# Binder substitutions at the surface of an HU domain

A tryptophan, flanked by phenylalanines on nearby strands, marks the binding site on this target, an HU domain-containing protein from Bacteroidales. The starting design is a 92-residue minibinder with three helices. All structures and outcomes here come from computation, and none has been measured in a laboratory.

Target sequence: MAILIRAIQRANPRDKNAPKKWYAVQNSTGLVPETKVAELIADETTLNPSEALMSIRQLRKVIQRLMADGHSVKLGDWGTFSPSLNSRGKDKKEDLKATDINCVNINFQPGEELKAAMQKVDFVWIDKLVEGKTNTGGGSGESGSDRPEIE

Starting binder: SNADERNARNDRENDEFVRTLTPLQAEAFLRTIEALKLIFVDDGMAEARARAGIADPGEVAEDLDFGRKLGASFDRQIAVIRRVIRELRAAQ

Backbone model:
Amino acid sequence: MAILIRAIQRANPRDKNAPKKWYAVQNSTGLVPETKVAELIADETTLNPSEALMSIRQLRKVIQRLMADGHSVKLGDWGTFSPSLNSRGKDKKEDLKATDINCVNINFQPGEELKAAMQKVDFVWIDKLVEGKTNTGGGSGESGSDRPEIE
Amino acid sequence: SNADERNARNDRENDEFVRTLTPLQAEAFLRTIEALKLIFVDDGMAEARARAGIADPGEVAEDLDFGRKLGASFDRQIAVIRRVIRELRAAQ
């Protein structure tokens, strides 16, 4: 898995005479919506996109139901959903009452599988990827139009 | 409280983990957590179903309360990750 990166040049807004510097930034692809996630799942399974979407939504409801019953839900080594109590403290155990519970918090915490995946993310310069394409949209936009440099 | 202690532990764990990443890997992690929030927190479908007569209003209220609480957990993680990214970039 690789993150596309590109170079941008930025001036120092506090010193117009300072040399501009080049920085690496992620070539943003935007936020992937739930419906697109379902399409990707369908492409890799025997599910159609509607079935994949319903499975995502049903997983959410099942997690909610199990946690409402006081369970933690662990999805392998990927992540854990857990309830926790917010209560007032008491000096003695026998003074603690159910009315001392202020609320129930809901937590998600990443597991080791998700963390390891983030440590394996690679970076690819987008212009090196595009260099293999000599006759594409670059030709249509090269007549003076810049490429996606952001300031 | 136990919830406050868990939040502090999770915040510390997330802080420590993000510091093991490069800034670009940390951005990828941030986007991953943001995507998980979108997938697992229902912002309006329960209300839309209740308005269409498909879901009971009481179930809608429970779903929204659960989503708010889970969304707060994701938001806390997102805030930690963003803060650490800013600190790492400022130290460069």

Each mutant is made from the running best and compared with it. Substitutions always refer to binder residues.

## Helices 2 and 3 against the target's strands and loops

The first mutant, p.Gln77Val, replaces a helix 3 glutamine that hydrogen-bonds to the backbone of target Phe108. It is predicted to improve binding and becomes the running best. Valine only grazes Phe108, while binder Phe29 gains contact with target Leu114 and binder Asp43 with target Glu34. The hydrogen bond seems dispensable here, though the source of the gain is unclear.

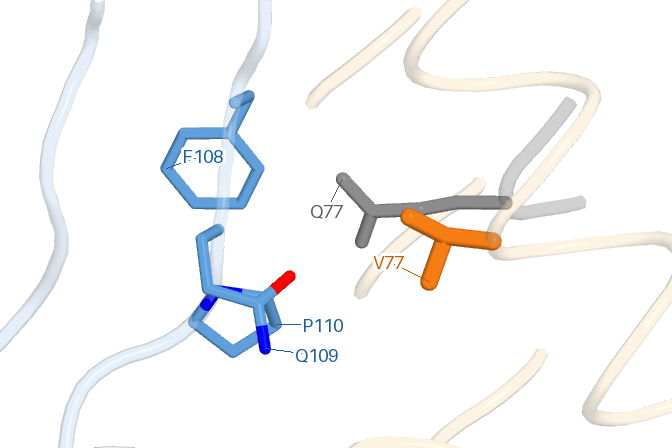
Binder p.Gln77Val beside target Phe108, Gln109 and Pro110, with the old side chain gray, the new one orange and target residues blue. Only one of the repeated predictions is pictured each time, with dashes for its possible hydrogen bonds; some don't hold up in repeat predictions, and the text doesn't count them.

In helix 2, p.Asp43Glu lengthens an acidic side chain that rests against the similarly charged target Glu34. Affinity is expected to rise, and the substitution is kept. Glu43 has the same contact and the same nearby negative charge, so the contacts offer no explanation, although a longer chain may place its carboxylate more freely.

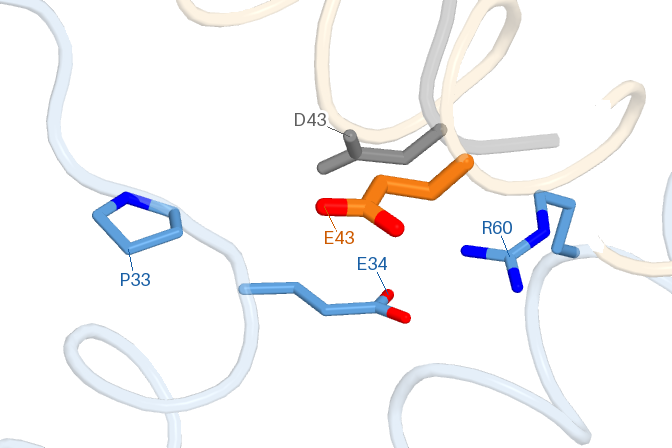
Binder p.Asp43Glu with target Pro33, Glu34 and Arg60.

The mutant p.Phe40Trp/p.Gln92Tyr alters a helix 2 ring lying against target Ile63 and Phe81, along with a terminal residue that has no consistent partner. The pair is predicted to impair binding severely and is dropped. No reliable complex emerges. An indole too bulky for this hydrophobic patch is a plausible cause, but neither substitution is tested alone.

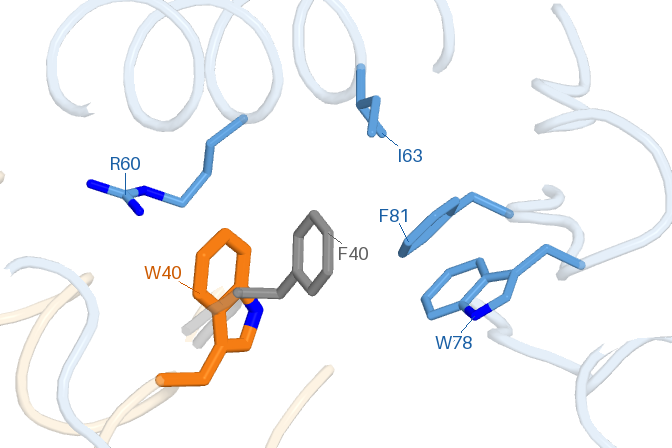
Binder p.Phe40Trp, overlaid on the earlier pose, with target Arg60, Ile63, Trp78 and Phe81.

Two leucines change in p.Leu21Gln/p.Leu70Ser: Leu21, in a loop touching target Met118 and Gln119, and Leu70, on helix 3 against target Phe81 and Ile106. This mutant is expected to reduce affinity greatly, so the running best stands. The binder cannot be placed with confidence. Both substitutions exchange greasy surface for polar groups, and either could be responsible.

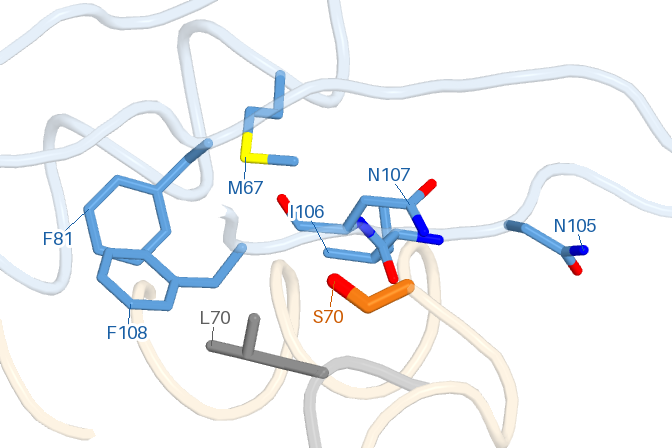
Binder p.Leu70Ser, overlaid on the earlier pose, near target Met67, Phe81, Ile106 and Phe108.

Next, p.Leu38His/p.Val77Gln replaces a helix 2 leucine touching target Leu31 and reverts the valine that grazes target Phe108. Binding is predicted to improve, and both substitutions are carried forward. His38 still meets Leu31, Gln77 recovers its hydrogen bond, and binder Glu43 now bonds to the backbone of target Glu34. Since leaving glutamine was favorable earlier, its return may depend on context, or histidine may supply the gain.

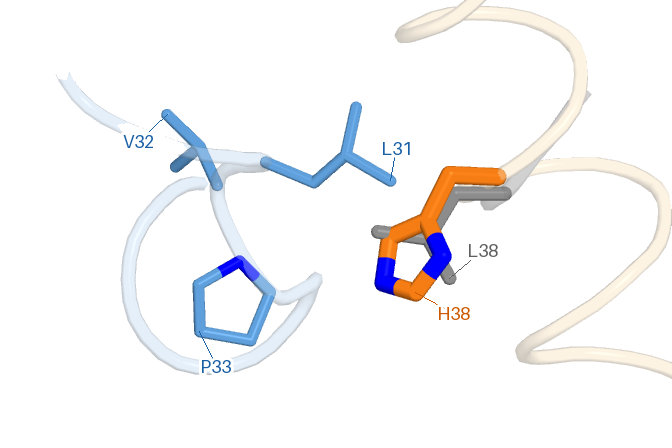
Binder p.Leu38His beside target Leu31, Val32 and Pro33.

The mutant p.Ser73Asn enlarges a helix 3 serine that touches target Asn107 and hydrogen-bonds to the backbone of target Phe108. A large loss of affinity is expected, and serine stays. The prediction yields no dependable arrangement of the chains, leaving no contacts from which to read a cause.

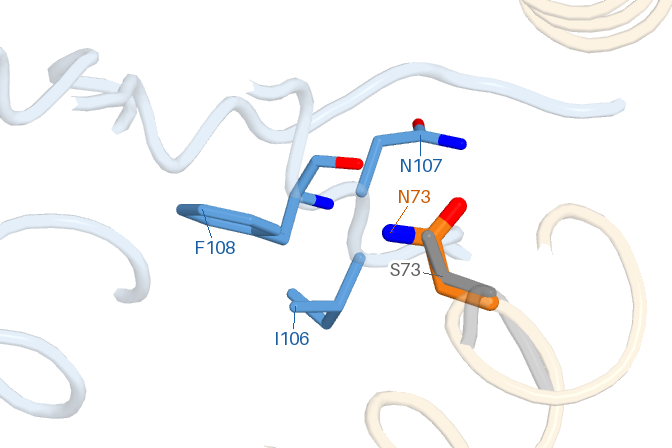
Binder p.Ser73Asn, overlaid on the earlier pose, with target Ile106, Asn107 and Phe108.

## Charged contacts and helix 1

Binder Arg51, on helix 2, sits near the positive charge of target Lys61, and p.Arg51Trp makes it neutral. Predicted binding is essentially unchanged, and the substitution is not adopted. Tryptophan finds no lasting partner, while binder Asp63 forms a salt bridge with Lys61. Any relief of repulsion is apparently too small to matter.

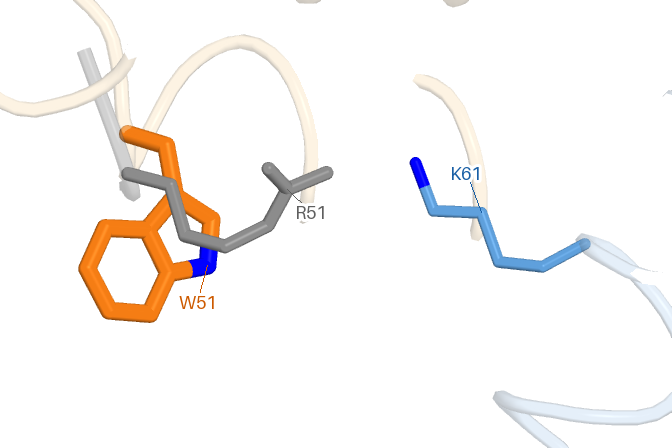
Binder p.Arg51Trp and target Lys61.

In p.Arg6Phe/p.Glu47Val, the helix 1 arginine contacts target Asn107, and the helix 2 glutamate touches target Arg57 and forms a salt bridge with target Arg60. The pair is expected to enhance affinity and enters the running best. Phe6 spreads over target Ser84, Asn107 and Gln109. Val47 keeps the Arg57 contact without the salt bridge, and binder Glu59 pairs with target Lys61.

Helix 1 also gives up contacts, including the hydrogen bond from binder Asn7 to target Asn107. A flat ring covering the strand surface may more than compensate, but the two substitutions cannot be credited separately.

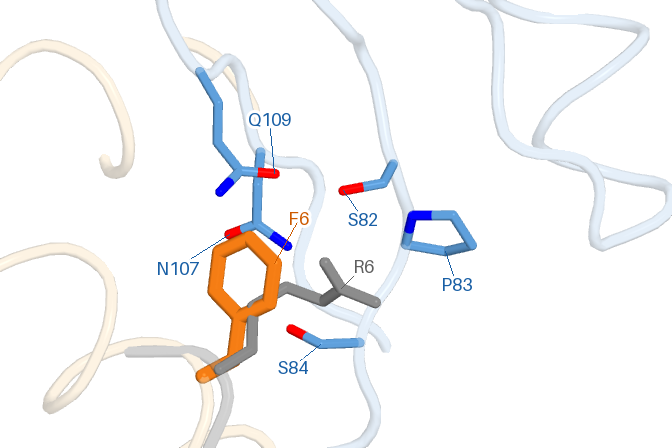
Binder p.Arg6Phe with target Ser82, Pro83, Ser84, Asn107 and Gln109.

The mutant p.Ile39Tyr/p.Gly44Asp changes two helix 2 residues. Ile39 touches target Glu34 and accepts a backbone hydrogen bond from target Arg60, which Gly44 just brushes. The mutant is predicted to impair binding sharply and is discarded. Tyr39 instead meets target Lys133, outside the site, Asp44 has no steady partner, and binder Glu43 loses its bond to target Glu34. Added bulk or charge may dislodge this part of the helix.

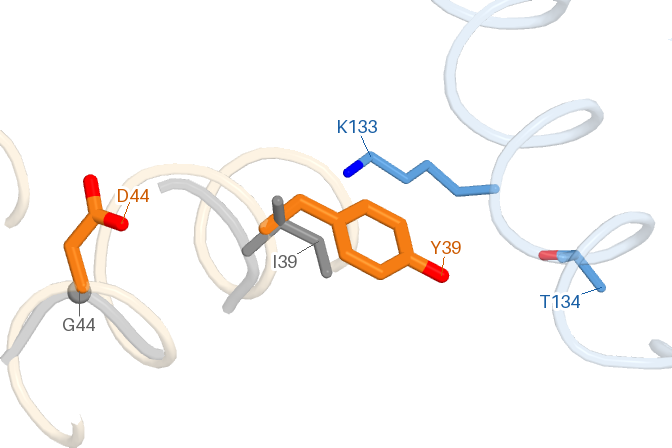
Binder p.Ile39Tyr/p.Gly44Asp with target Lys133 and Thr134, the old binder overlaid on the new pose.

## The strand around Phe108 and the rim of the site

With binder Phe6 and Val47 now present, p.Ser73Asn again replaces the serine that contacts target Asn107 and the Phe108 backbone. This time no appreciable change in affinity is expected, and serine is retained. Asn73 preserves both contacts and adds a hydrogen bond to Asn107. The contrast with the earlier result suggests that tolerance depends on the background, perhaps because binder position 6 also touches Asn107.

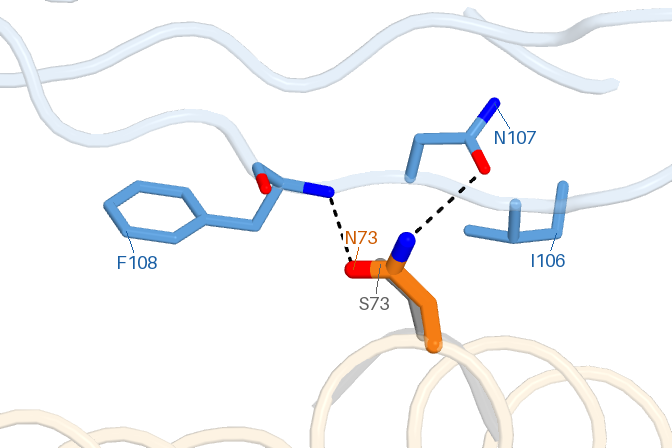
Binder p.Ser73Asn beside target Ile106, Asn107 and Phe108.

The mutant p.Glu34Gln/p.Ser73Asn combines that substitution with neutralization of the binder's own Glu34, a helix 2 residue in faint contact with target Leu31. Predicted binding stays about level, and neither is kept. Gln34 remains marginal, and Asn73 bonds as in the preceding mutant. The charge at binder position 34 seems to contribute little.

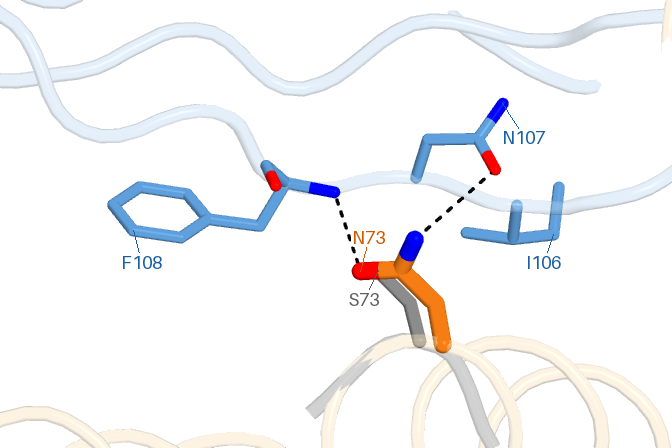
The p.Ser73Asn substitution of the double mutant, with target Ile106, Asn107 and Phe108.

On its own, p.Leu70Tyr replaces the leucine seated against target Phe81 and Ile106. It is expected to reduce affinity drastically and is set aside. No credible complex is obtained, probably because a larger ring with a hydroxyl fits poorly in this nonpolar space.

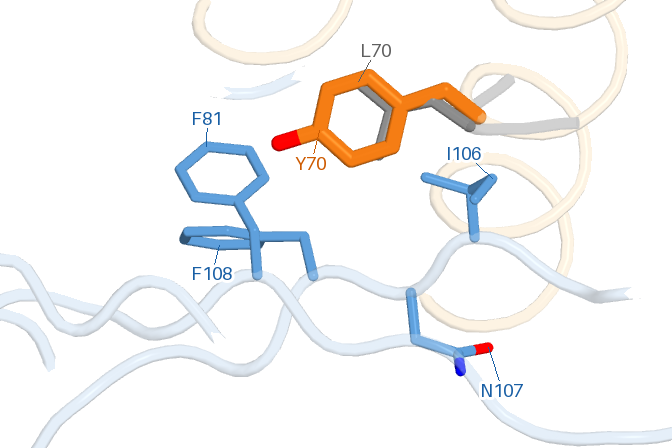
Binder p.Leu70Tyr, overlaid on the earlier pose, among target Phe81, Ile106, Asn107 and Phe108.

The substitution p.Glu27Asp shortens a helix 2 side chain that scarcely reaches target Gln26. It is predicted to leave binding much as it is, and is not taken up. Asp27 is just as peripheral, which likely explains the indifference. Elsewhere, binder Arg89 approaches the similarly charged target Arg10.

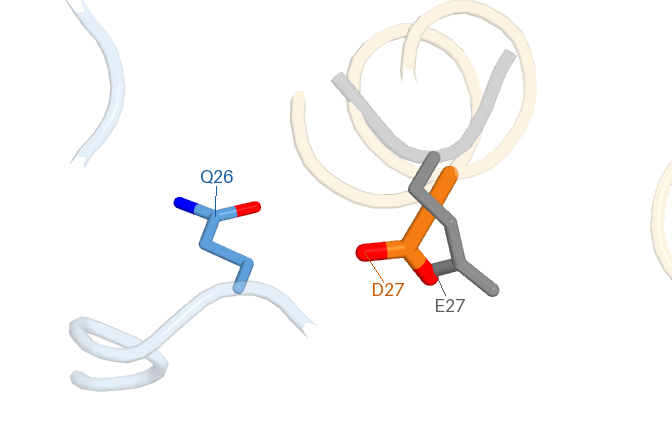
Binder p.Glu27Asp and target Gln26.

With p.Gln77Asn, the amide bonded to the backbone of target Phe108 is shortened. Expected affinity hardly moves, so glutamine remains. Asn77 makes the same hydrogen bond, suggesting that either length reaches the strand, and binder Arg89 again nears target Arg10.

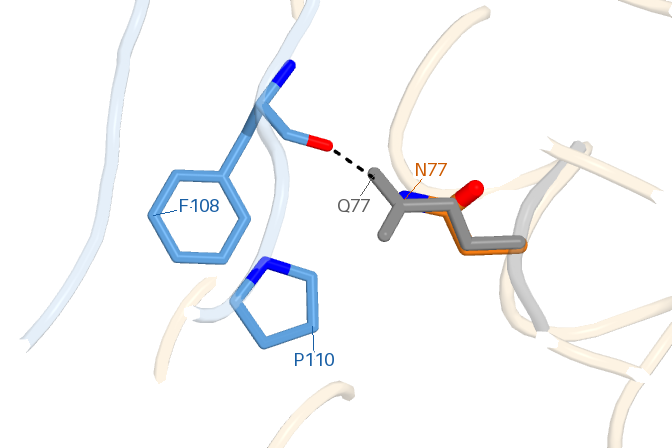
Binder p.Gln77Asn with target Phe108 and Pro110.

In p.Leu70Val/p.Arg89His, helix 3 loses the leucine touching target Phe81 and Ile106 and an arginine with no stable partner. The mutant is predicted to impair binding heavily and is not kept. Val70 reaches Ile106 but no longer Phe81, and His89 remains unengaged. Other contacts shift, with binder Lys69 leaving target Ile106 and binder Thr32 leaving target Met118. An underfilled space at position 70 is the likelier cause, although His89 is not excluded.

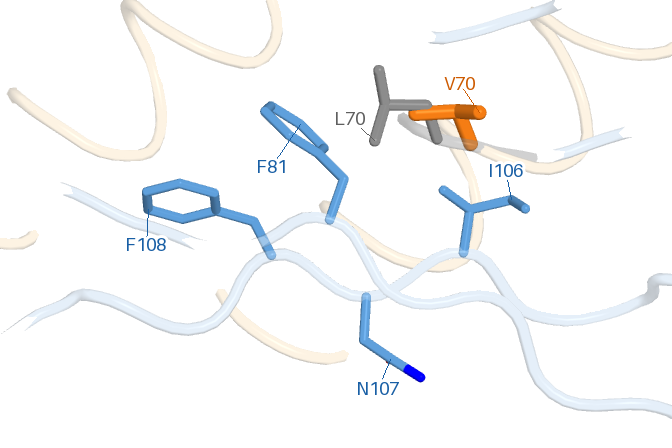
Binder p.Leu70Val among target Phe81, Ile106, Asn107 and Phe108.

## What the target asks of a binder

The best design overall carries p.Arg6Phe/p.Leu38His/p.Asp43Glu/p.Glu47Val, with Gln77 restored. Its interface is modelled with confidence, and it is predicted to bind far better than the starting design.

Final binder: SNADEFNARNDRENDEFVRTLTPLQAEAFLRTIEALKHIFVDEGMAVARARAGIADPGEVAEDLDFGRKLGASFDRQIAVIRRVIRELRAAQ

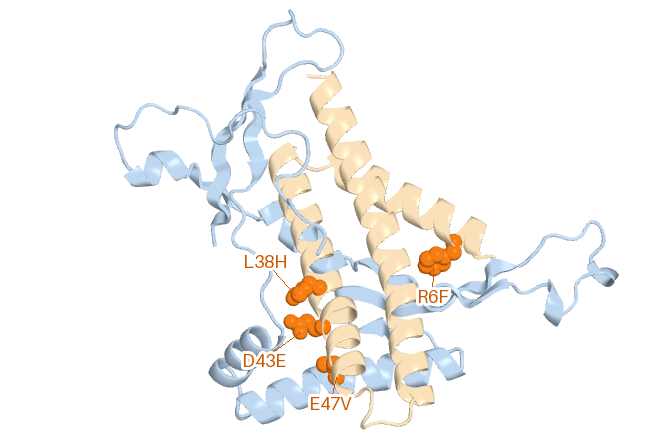
The final complex, with the target pale blue, the binder pale orange and side chains that differ from the start shown as orange spheres.

The predictions favor a closely fitted hydrophobic center. Binder Leu36, Phe40, Phe66, Leu70 and Phe74 together cover target Met67, Trp78, Phe81, Ile106 and Phe108, while binder Phe29 rests on target Pro110 and Met118. Of these binder positions only 40 and 70 are varied, and the results favor keeping phenylalanine and leucine there.

Along the backbone of target Phe108, binder Ser73 and Gln77 provide hydrogen bonds. Serine is the safer choice at 73, whereas 77 accepts an amide or, in the starting background, valine. Around this center, the predictions favor binder Phe6 over the strand surface together with Val47 by target Arg57, His38 by target Leu31 in the company of Gln77, and glutamate over aspartate at 43. Binder Glu59 and Asp63 complement target Lys61.

The changes to avoid are larger, smaller or polar replacements for binder Leu70 and, less certainly because they are tested only in pairs, extra bulk at 39 or 40, an acid at 44 and a polar residue at 21. The substitutions tried at binder positions 27, 34 and 51 bring no predicted gain, and an added hydrogen bond or salt bridge does not by itself make a better design.